# Substitutions in a helical minibinder against a DUF7344 domain

The target is a DUF7344 domain-containing protein from Halobacteriales: MVADIRSDDRRRRALARLAETERALPVSDLARQVAATERDEGVDDVPTDAVDTVRRDLFETHLPKLTATEVVDYDSQVGTVELATDDERLFADNGS

The starting binder has 63 residues: SLSREDEEYLDKKFEDFKSYVRDYIEEFLGDDVDEDFFQEYINEKHKDFKKFMYEFIRLRNLQ

Backbone model:
């Protein structure tokens, strides 16, 4: 299961961002941070279209799986996502 | 409202989602999970799944 969760580059990057922040993030902010990483750009430099593409994919593909496996919590009233686990195997890409 | 194509797509995505959750239950919680437990678990998660897919469709329609 850890390998399946980490098998998608975008899902892996989203988890790393949540681990670094240690607070609930709006999905739009998470999408911006993931898009910035994918493009090797600063968060303020990411085109809106790129952010929107990541945001849609998070809802379509990744958030359903991450919430169902208790990796994240999603608050639909405010549109935020937060880590729900401290299993460090999920974040092993980067020690710092 | 959803088109028929969107309903069919959501059904396909839900089958993929159920397969993913079954693998999770079998690997993390033990591989001796009875079918009644799985169905209860997936029924509870189905509400959240629909929220995500409806949000995806809403965002797609905003273009």
């Amino acid at each position: 299961m850890v390998a399946d969760i980490r098998s998608d580059d975008r899902r892996r990057r989203a988890l790393a961002r949540l681990a670094e922040t240690e607070r609930a993030l709006p999905v739009s902010d998470l999408a911006r941070q993931v898009a910035a990483t994918e493009r090797d750009e600063g968060v303020d430099d990411v085109p809106t279209d790129a952010v929107d593409t990541v945001r849609r994919d998070l809802f379509e593909t990744h958030l359903p799986k991450l919430t169902a496996t208790e990796v994240v919590d999603y608050d639909s009233q405010v549109g935020t996502v937060e880590l729900a686990t401290d299993d460090e195997r999920l974040f092993a890409d980067n020690g710092s | 409202s959803l088109s028929r194509e969107d309903e069919e797509y959501l059904d396909k995505k839900f089958e993929d989602f159920k397969s993913y959750v079954r693998d999770y239950i079998e690997e993390f919680l033990g591989d001796d999970v009875d079918e009644d437990f799985f169905q209860e678990y997936i029924n509870e998660k189905h509400k959240d799944f629909k929220k995500f897919m409806y949000e995806f469709i809403r965002l797609r329609n905003l273009q």

The site is mostly helical. On the target, Phe59, Leu63, Pro64, Thr67, Ala68 and Thr69 form a largely nonpolar surface, together with Tyr74 from a strand. Around it lie Arg55, Arg56, Glu60 and Lys65, and the loop residues Met1 and Glu70. The binder meets this surface with two helices.

All structures and effects described here come from computation, not from experiment. Each mutant is compared with the parent sequence, meaning the best design up to that point.

## L59N

Binder Leu59, in helix 2, rests against the target's Arg55, Arg56 and Phe59. With asparagine here, predicted affinity decreases sharply. The new side chain only grazes the arginines and loses the phenylalanine. Despite the nearby charges, the position probably needs a nonpolar group to cover the ring and the arginine stems.

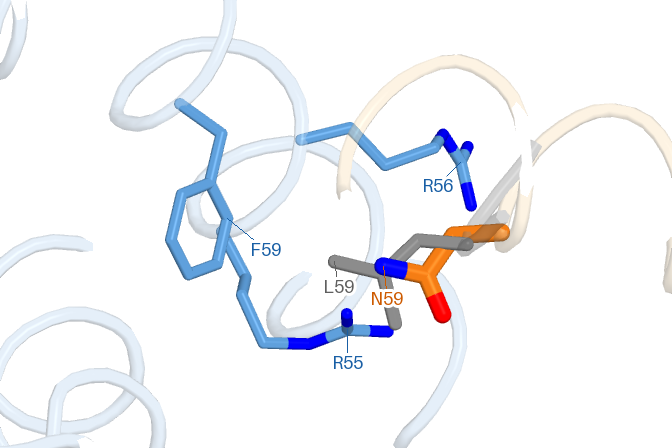
L59N beside target Arg55, Arg56 and Phe59, with the old side chain in gray, the new one in orange and target residues in blue. Only one of the repeated predictions is pictured each time, with dashes for its possible hydrogen bonds; the text goes by what most predictions agree on, which may be fewer bonds.

## Y20Q

In helix 1, binder Tyr20 lies across target Met1, Lys65 and Thr69. The glutamine mutant is predicted to bind worse. Only a faint contact with Lys65 remains, suggesting that a flexible amide is a poor replacement for the ring's nonpolar surface.

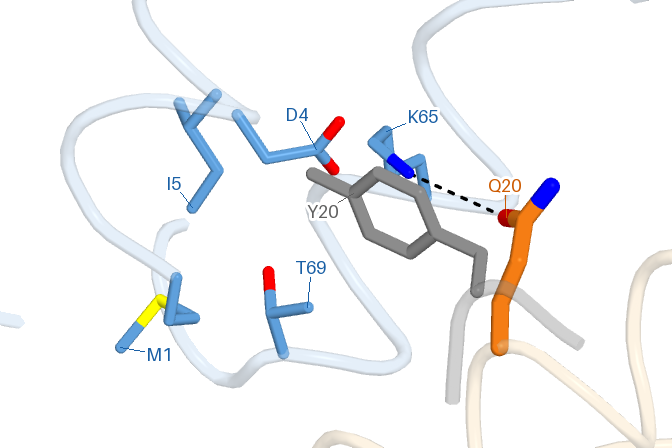
Y20Q with target Met1, Asp4, Lys65 and Thr69.

## F52H

Binder Phe52 sits centrally, among target Phe59, Leu63, Pro64, Thr67 and Tyr74. Computed binding goes down steeply with histidine. The smaller ring loses Leu63 and Thr67, and binder Leu59 slips away from the target arginines. Polar ring nitrogens are likely costly in such a hydrophobic setting.

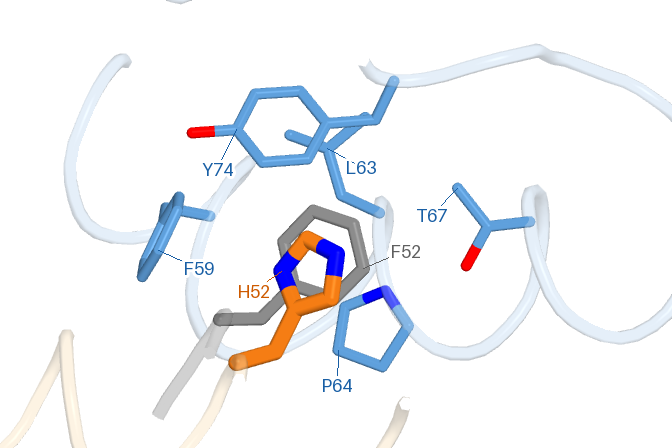
F52H among target Phe59, Leu63, Pro64, Thr67 and Tyr74.

## E55A

Binder Glu55 leans on target Phe59. The predicted effect of alanine is negative, although it still touches that ring. The contacts offer little explanation, but the longer glutamate may cover more surface or complement the target's nearby arginines.

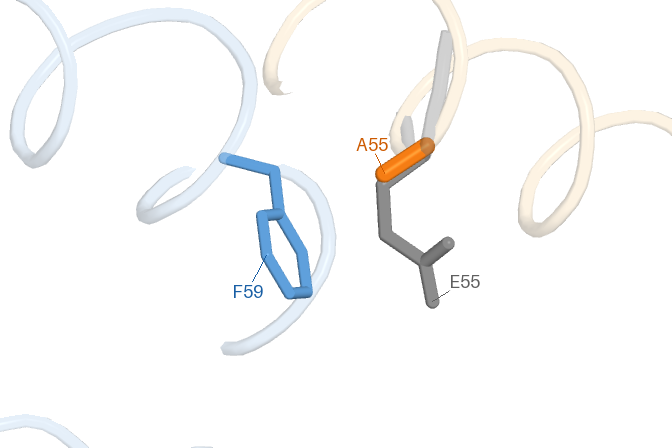
E55A next to target Phe59.

## Y24E

Binder Tyr24 contacts target Met1 and Thr69 and forms a hydrogen bond with the Thr69 backbone. Predicted binding is reduced by glutamate. It keeps Met1, loses Thr69 and brings a negative charge close to target Asp4, so both lost contact and repulsion may contribute.

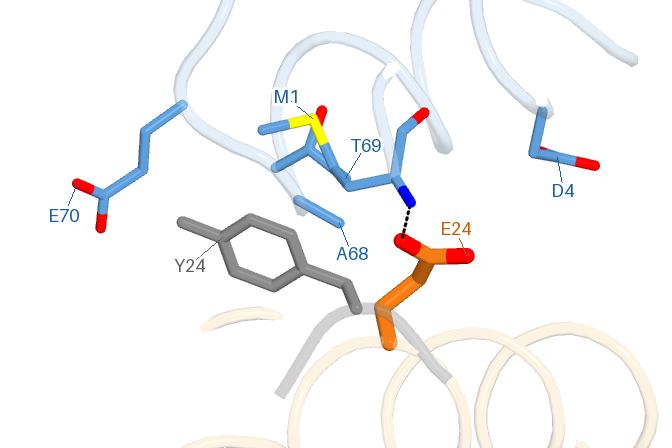
Y24E near target Met1, Asp4, Thr69 and Glu70.

## F52I

This substitution replaces binder Phe52, in the patch between target Phe59 and Tyr74, with isoleucine. Predicted affinity increases, and the mutant becomes the parent sequence. Isoleucine keeps all of the ring's partners. Binder Lys13 gains a hydrogen bond to the target Glu60 backbone and binder Tyr20 gains one to target Asp4, while binder Lys45 leaves target Ala68. A compact hydrophobic side chain may let the helices settle more favorably, and aromaticity appears unnecessary.

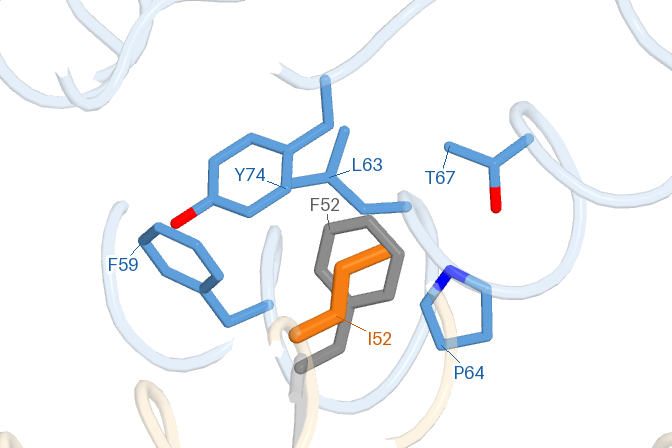
F52I among target Phe59, Leu63, Pro64, Thr67 and Tyr74.

## Y20I

Binder Tyr20 now touches target Met1, Lys65 and Thr69 and is hydrogen-bonded to Asp4. With isoleucine, predicted binding is essentially unchanged, and the parent sequence stays. Ile20 contacts target Lys65 and Ala68. Binder Val21 also reaches Ala68, but binder Tyr41 loses its hydrogen bond to that residue's backbone. Given the glutamine result, nonpolar bulk seems to matter more here than hydrogen bonding.

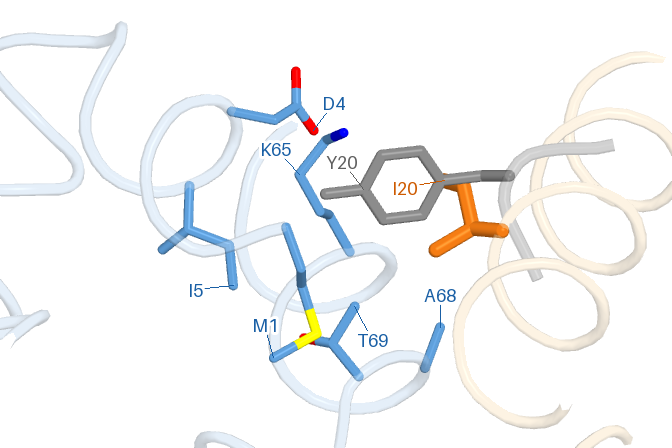
Y20I with target Met1, Asp4, Lys65, Ala68 and Thr69.

## E7Q + Y20I + D48T

Here the replacement of binder Tyr20, which spans target Met1, Asp4, Lys65 and Thr69, is joined by changes at binder Glu7 and Asp48, neither of which has a steady target contact. Computed binding goes up, and all three substitutions are carried forward.

Ile20 again meets target Lys65 and Ala68, Thr48 picks up target Thr67, and Gln7 stays out of contact. Since Y20I alone is neutral, the gain probably involves the other substitutions. The new threonine contact could help, as could removing negative charge opposite an acidic protein, but neither substitution is tested alone.

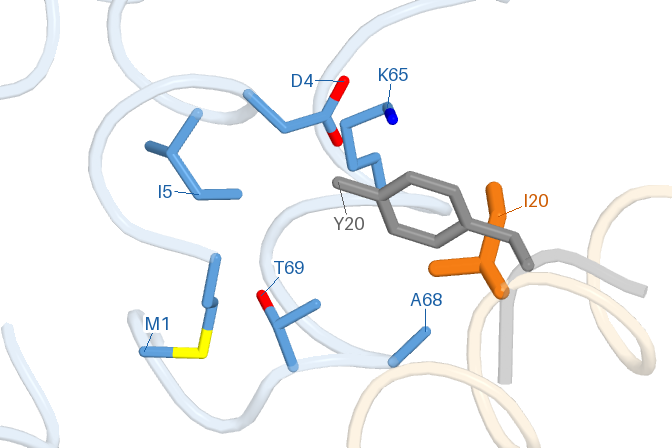
Y20I, from the triple mutant, with target Met1, Asp4, Lys65, Ala68 and Thr69.

## E27M + I52S + Q63M

Binder Glu27 forms a hydrogen bond with the target Met1 backbone, Ile52 fills the central patch, and the terminal Gln63 bonds to target Arg56. This mutant is predicted to bind far worse, with no reliable placement on the target. A small polar serine in the hydrophobic center is a plausible cause, but it cannot be separated from the removal of the hydrogen-bonding side chains at either end.

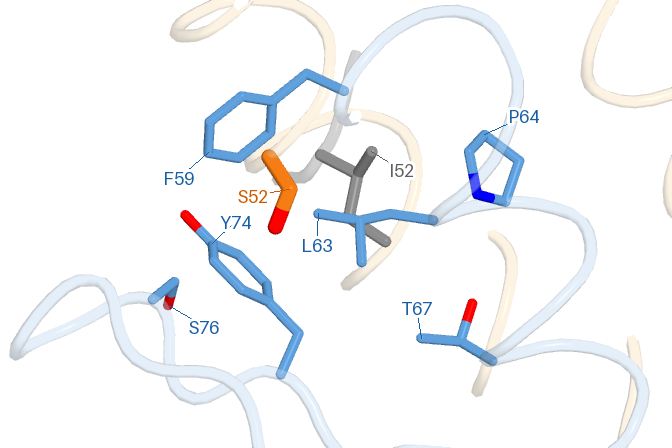
I52S, with the mutant laid onto the parent's pose, among target Phe59, Leu63, Pro64, Thr67 and Tyr74.

## V21A

Binder Val21 touches target Ala68. Predicted binding is improved by alanine, and this mutant becomes the parent sequence. Ala21 hardly reaches the target, but binder Tyr41 regains its hydrogen bond to the Ala68 backbone, giving up one to target Glu70. Binder Tyr24 now bonds to Glu70, while binder Lys45 loses a bond to the target Thr67 backbone. The smaller side chain may give the neighboring tyrosines room to sit better.

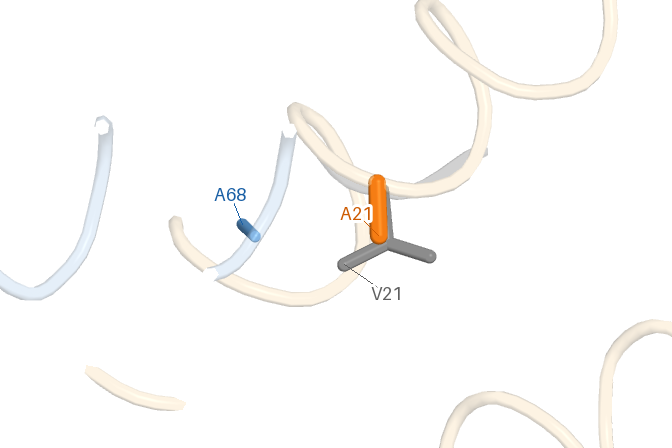
V21A opposite target Ala68.

## F56L

Binder Phe56 lies against target Arg56, Phe59 and Glu60. Predicted affinity decreases with leucine. Its partners are the same, so the difference may lie in how fully a broad, flat ring covers them.

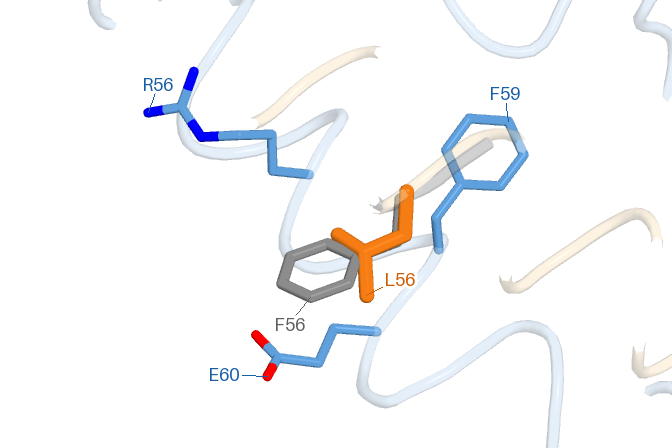
F56L with target Arg56, Phe59 and Glu60.

## D36A + I42L + F56L

Binder Asp36 and Ile42, in helix 2, make no lasting target contact, whereas Phe56 touches target Arg56, Phe59 and Glu60. The predicted effect of changing all three is negative. Ala36 and Leu42 remain off the interface, and Leu56 keeps the ring's partners. Salt bridges appear from binder Glu55 to target Arg55 and from binder Arg60 to target Glu60, yet they evidently do not compensate. F56L, unfavorable by itself, could account for the loss.

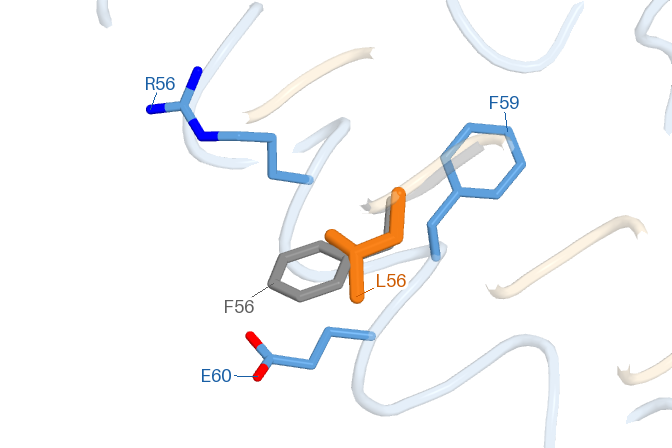
F56L, from the triple mutant, with target Arg56, Phe59 and Glu60.

## K13M

Binder Lys13 donates a hydrogen bond to the backbone of target Glu60. With methionine, computed binding drops sharply and the complex can no longer be modelled with confidence. Methionine has similar reach but lacks the charged amino group, which may anchor helix 1 beside this acidic residue.

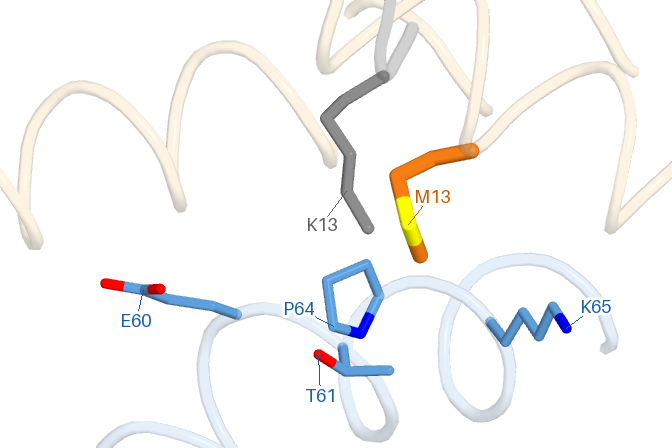
K13M near target Glu60, Thr61, Pro64 and Lys65.

## F17H

Binder Phe17 covers target Pro64 and Ala68. The histidine mutant is predicted to bind worse. It keeps Pro64 and gains a hydrogen bond to the target Lys65 backbone, but both it and binder Ile20 lose Ala68. The new bond apparently does not repay the lost hydrophobic cover.

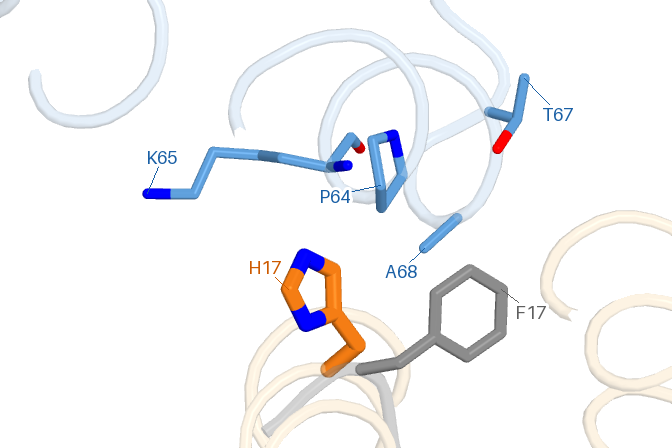
F17H with target Pro64, Lys65, Thr67 and Ala68.

## K12Y

Binder Lys12, in helix 1, has no steady partner on the target. Tyrosine leaves predicted binding about the same and is not kept. It makes no contact either, and the small rearrangements around target Thr67 and Tyr74 seem to have little net effect.

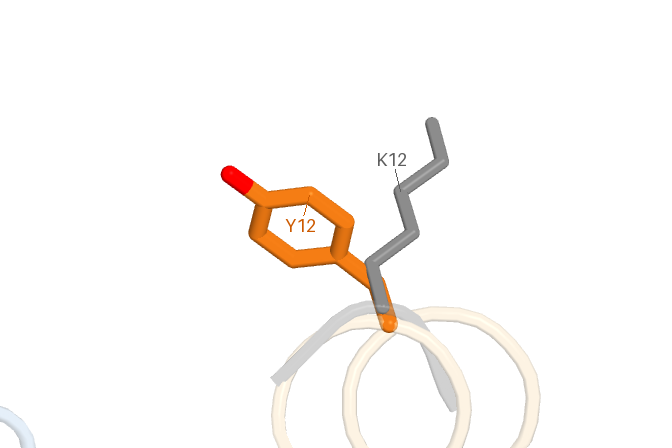
K12Y, with no target residue close enough to be drawn.

## Y41I + I52N + Q63D

Binder Tyr41 bonds to the target Ala68 backbone and touches Glu70, binder Ile52 occupies the central patch, and binder Gln63 bonds to target Arg56. Predicted binding is greatly reduced in this mutant, and its position on the target is uncertain. An amide at position 52 echoes the other unfavorable polar replacements there, although the missing tyrosine or the new aspartate may share responsibility.

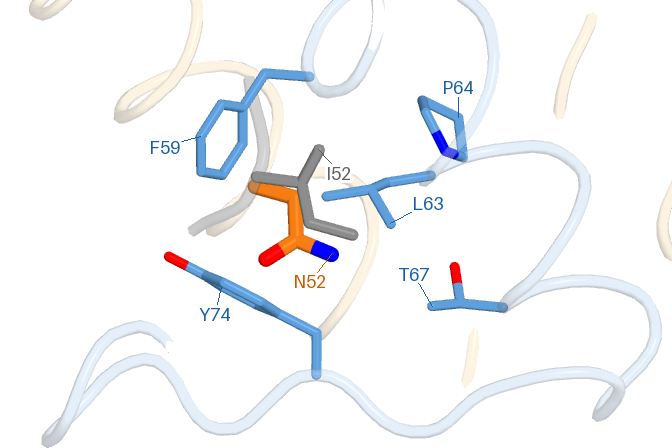
I52N, with the mutant laid onto the parent's pose, among target Phe59, Leu63, Pro64, Thr67 and Tyr74.

## L62A

Binder Leu62, at the end of helix 2, makes no steady target contact. Predicted affinity holds roughly level with alanine, and the parent sequence is retained. Alanine is also out of contact, consistent with a position that contributes little to the interface.

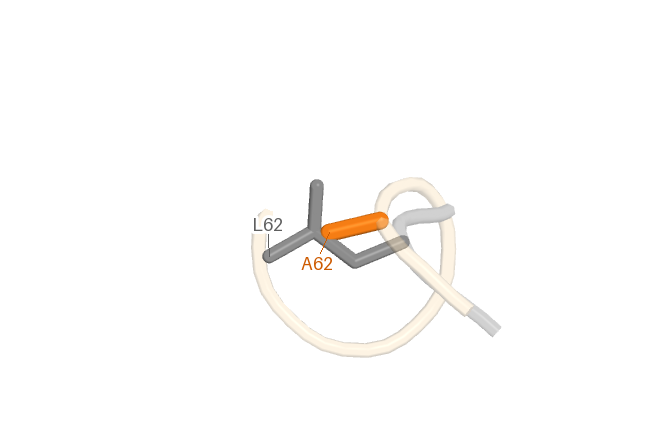
L62A, with no target residue near enough to be shown.

## The resulting design

The best design carries E7Q + Y20I + V21A + D48T + F52I. It is predicted to bind far better than the starting binder, with a confidently modelled interface.

Its sequence is: SLSREDQEYLDKKFEDFKSIARDYIEEFLGDDVDEDFFQEYINEKHKTFKKIMYEFIRLRNLQ

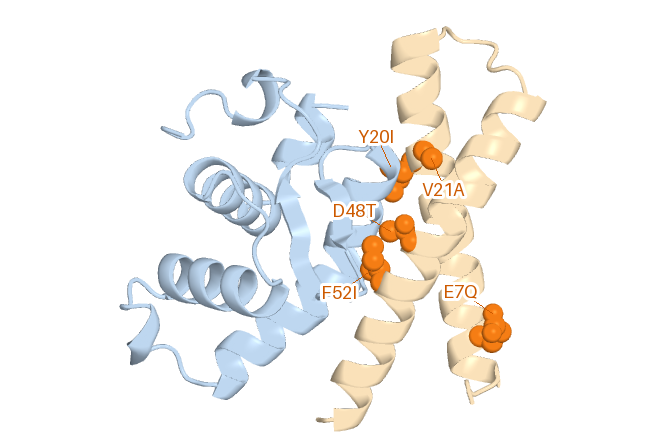
The whole complex, with the target in pale blue, the binder in pale orange and side chains that differ from the start as orange spheres.

## What this target wants from a binder

The predictions favor a hydrophobic center. Binder position 52 does best with isoleucine against target Phe59, Leu63, Pro64, Thr67 and Tyr74, and every mutant with a polar residue there fares far worse. Around it, they favor binder Phe56 and Leu59 over target Arg56 and Phe59, and binder Phe17 over target Pro64 and Ala68. Position 20 accepts isoleucine or tyrosine, and alongside Ile20, position 21 prefers alanine to valine.

At the rim, the predictions favor keeping binder Lys13 for the target Glu60 backbone, Glu55 beside target Phe59, and Tyr24 near target Thr69 and Glu70. Binder Tyr41, Thr48 and Gln63 also make contacts, though their individual worth is untested. Positions 12 and 62 appear tolerant.

The changes to avoid are polar replacements for the hydrophobic contacts, a smaller side chain at binder position 56, loss of the amino group at position 13, and an acid at position 24 near target Asp4.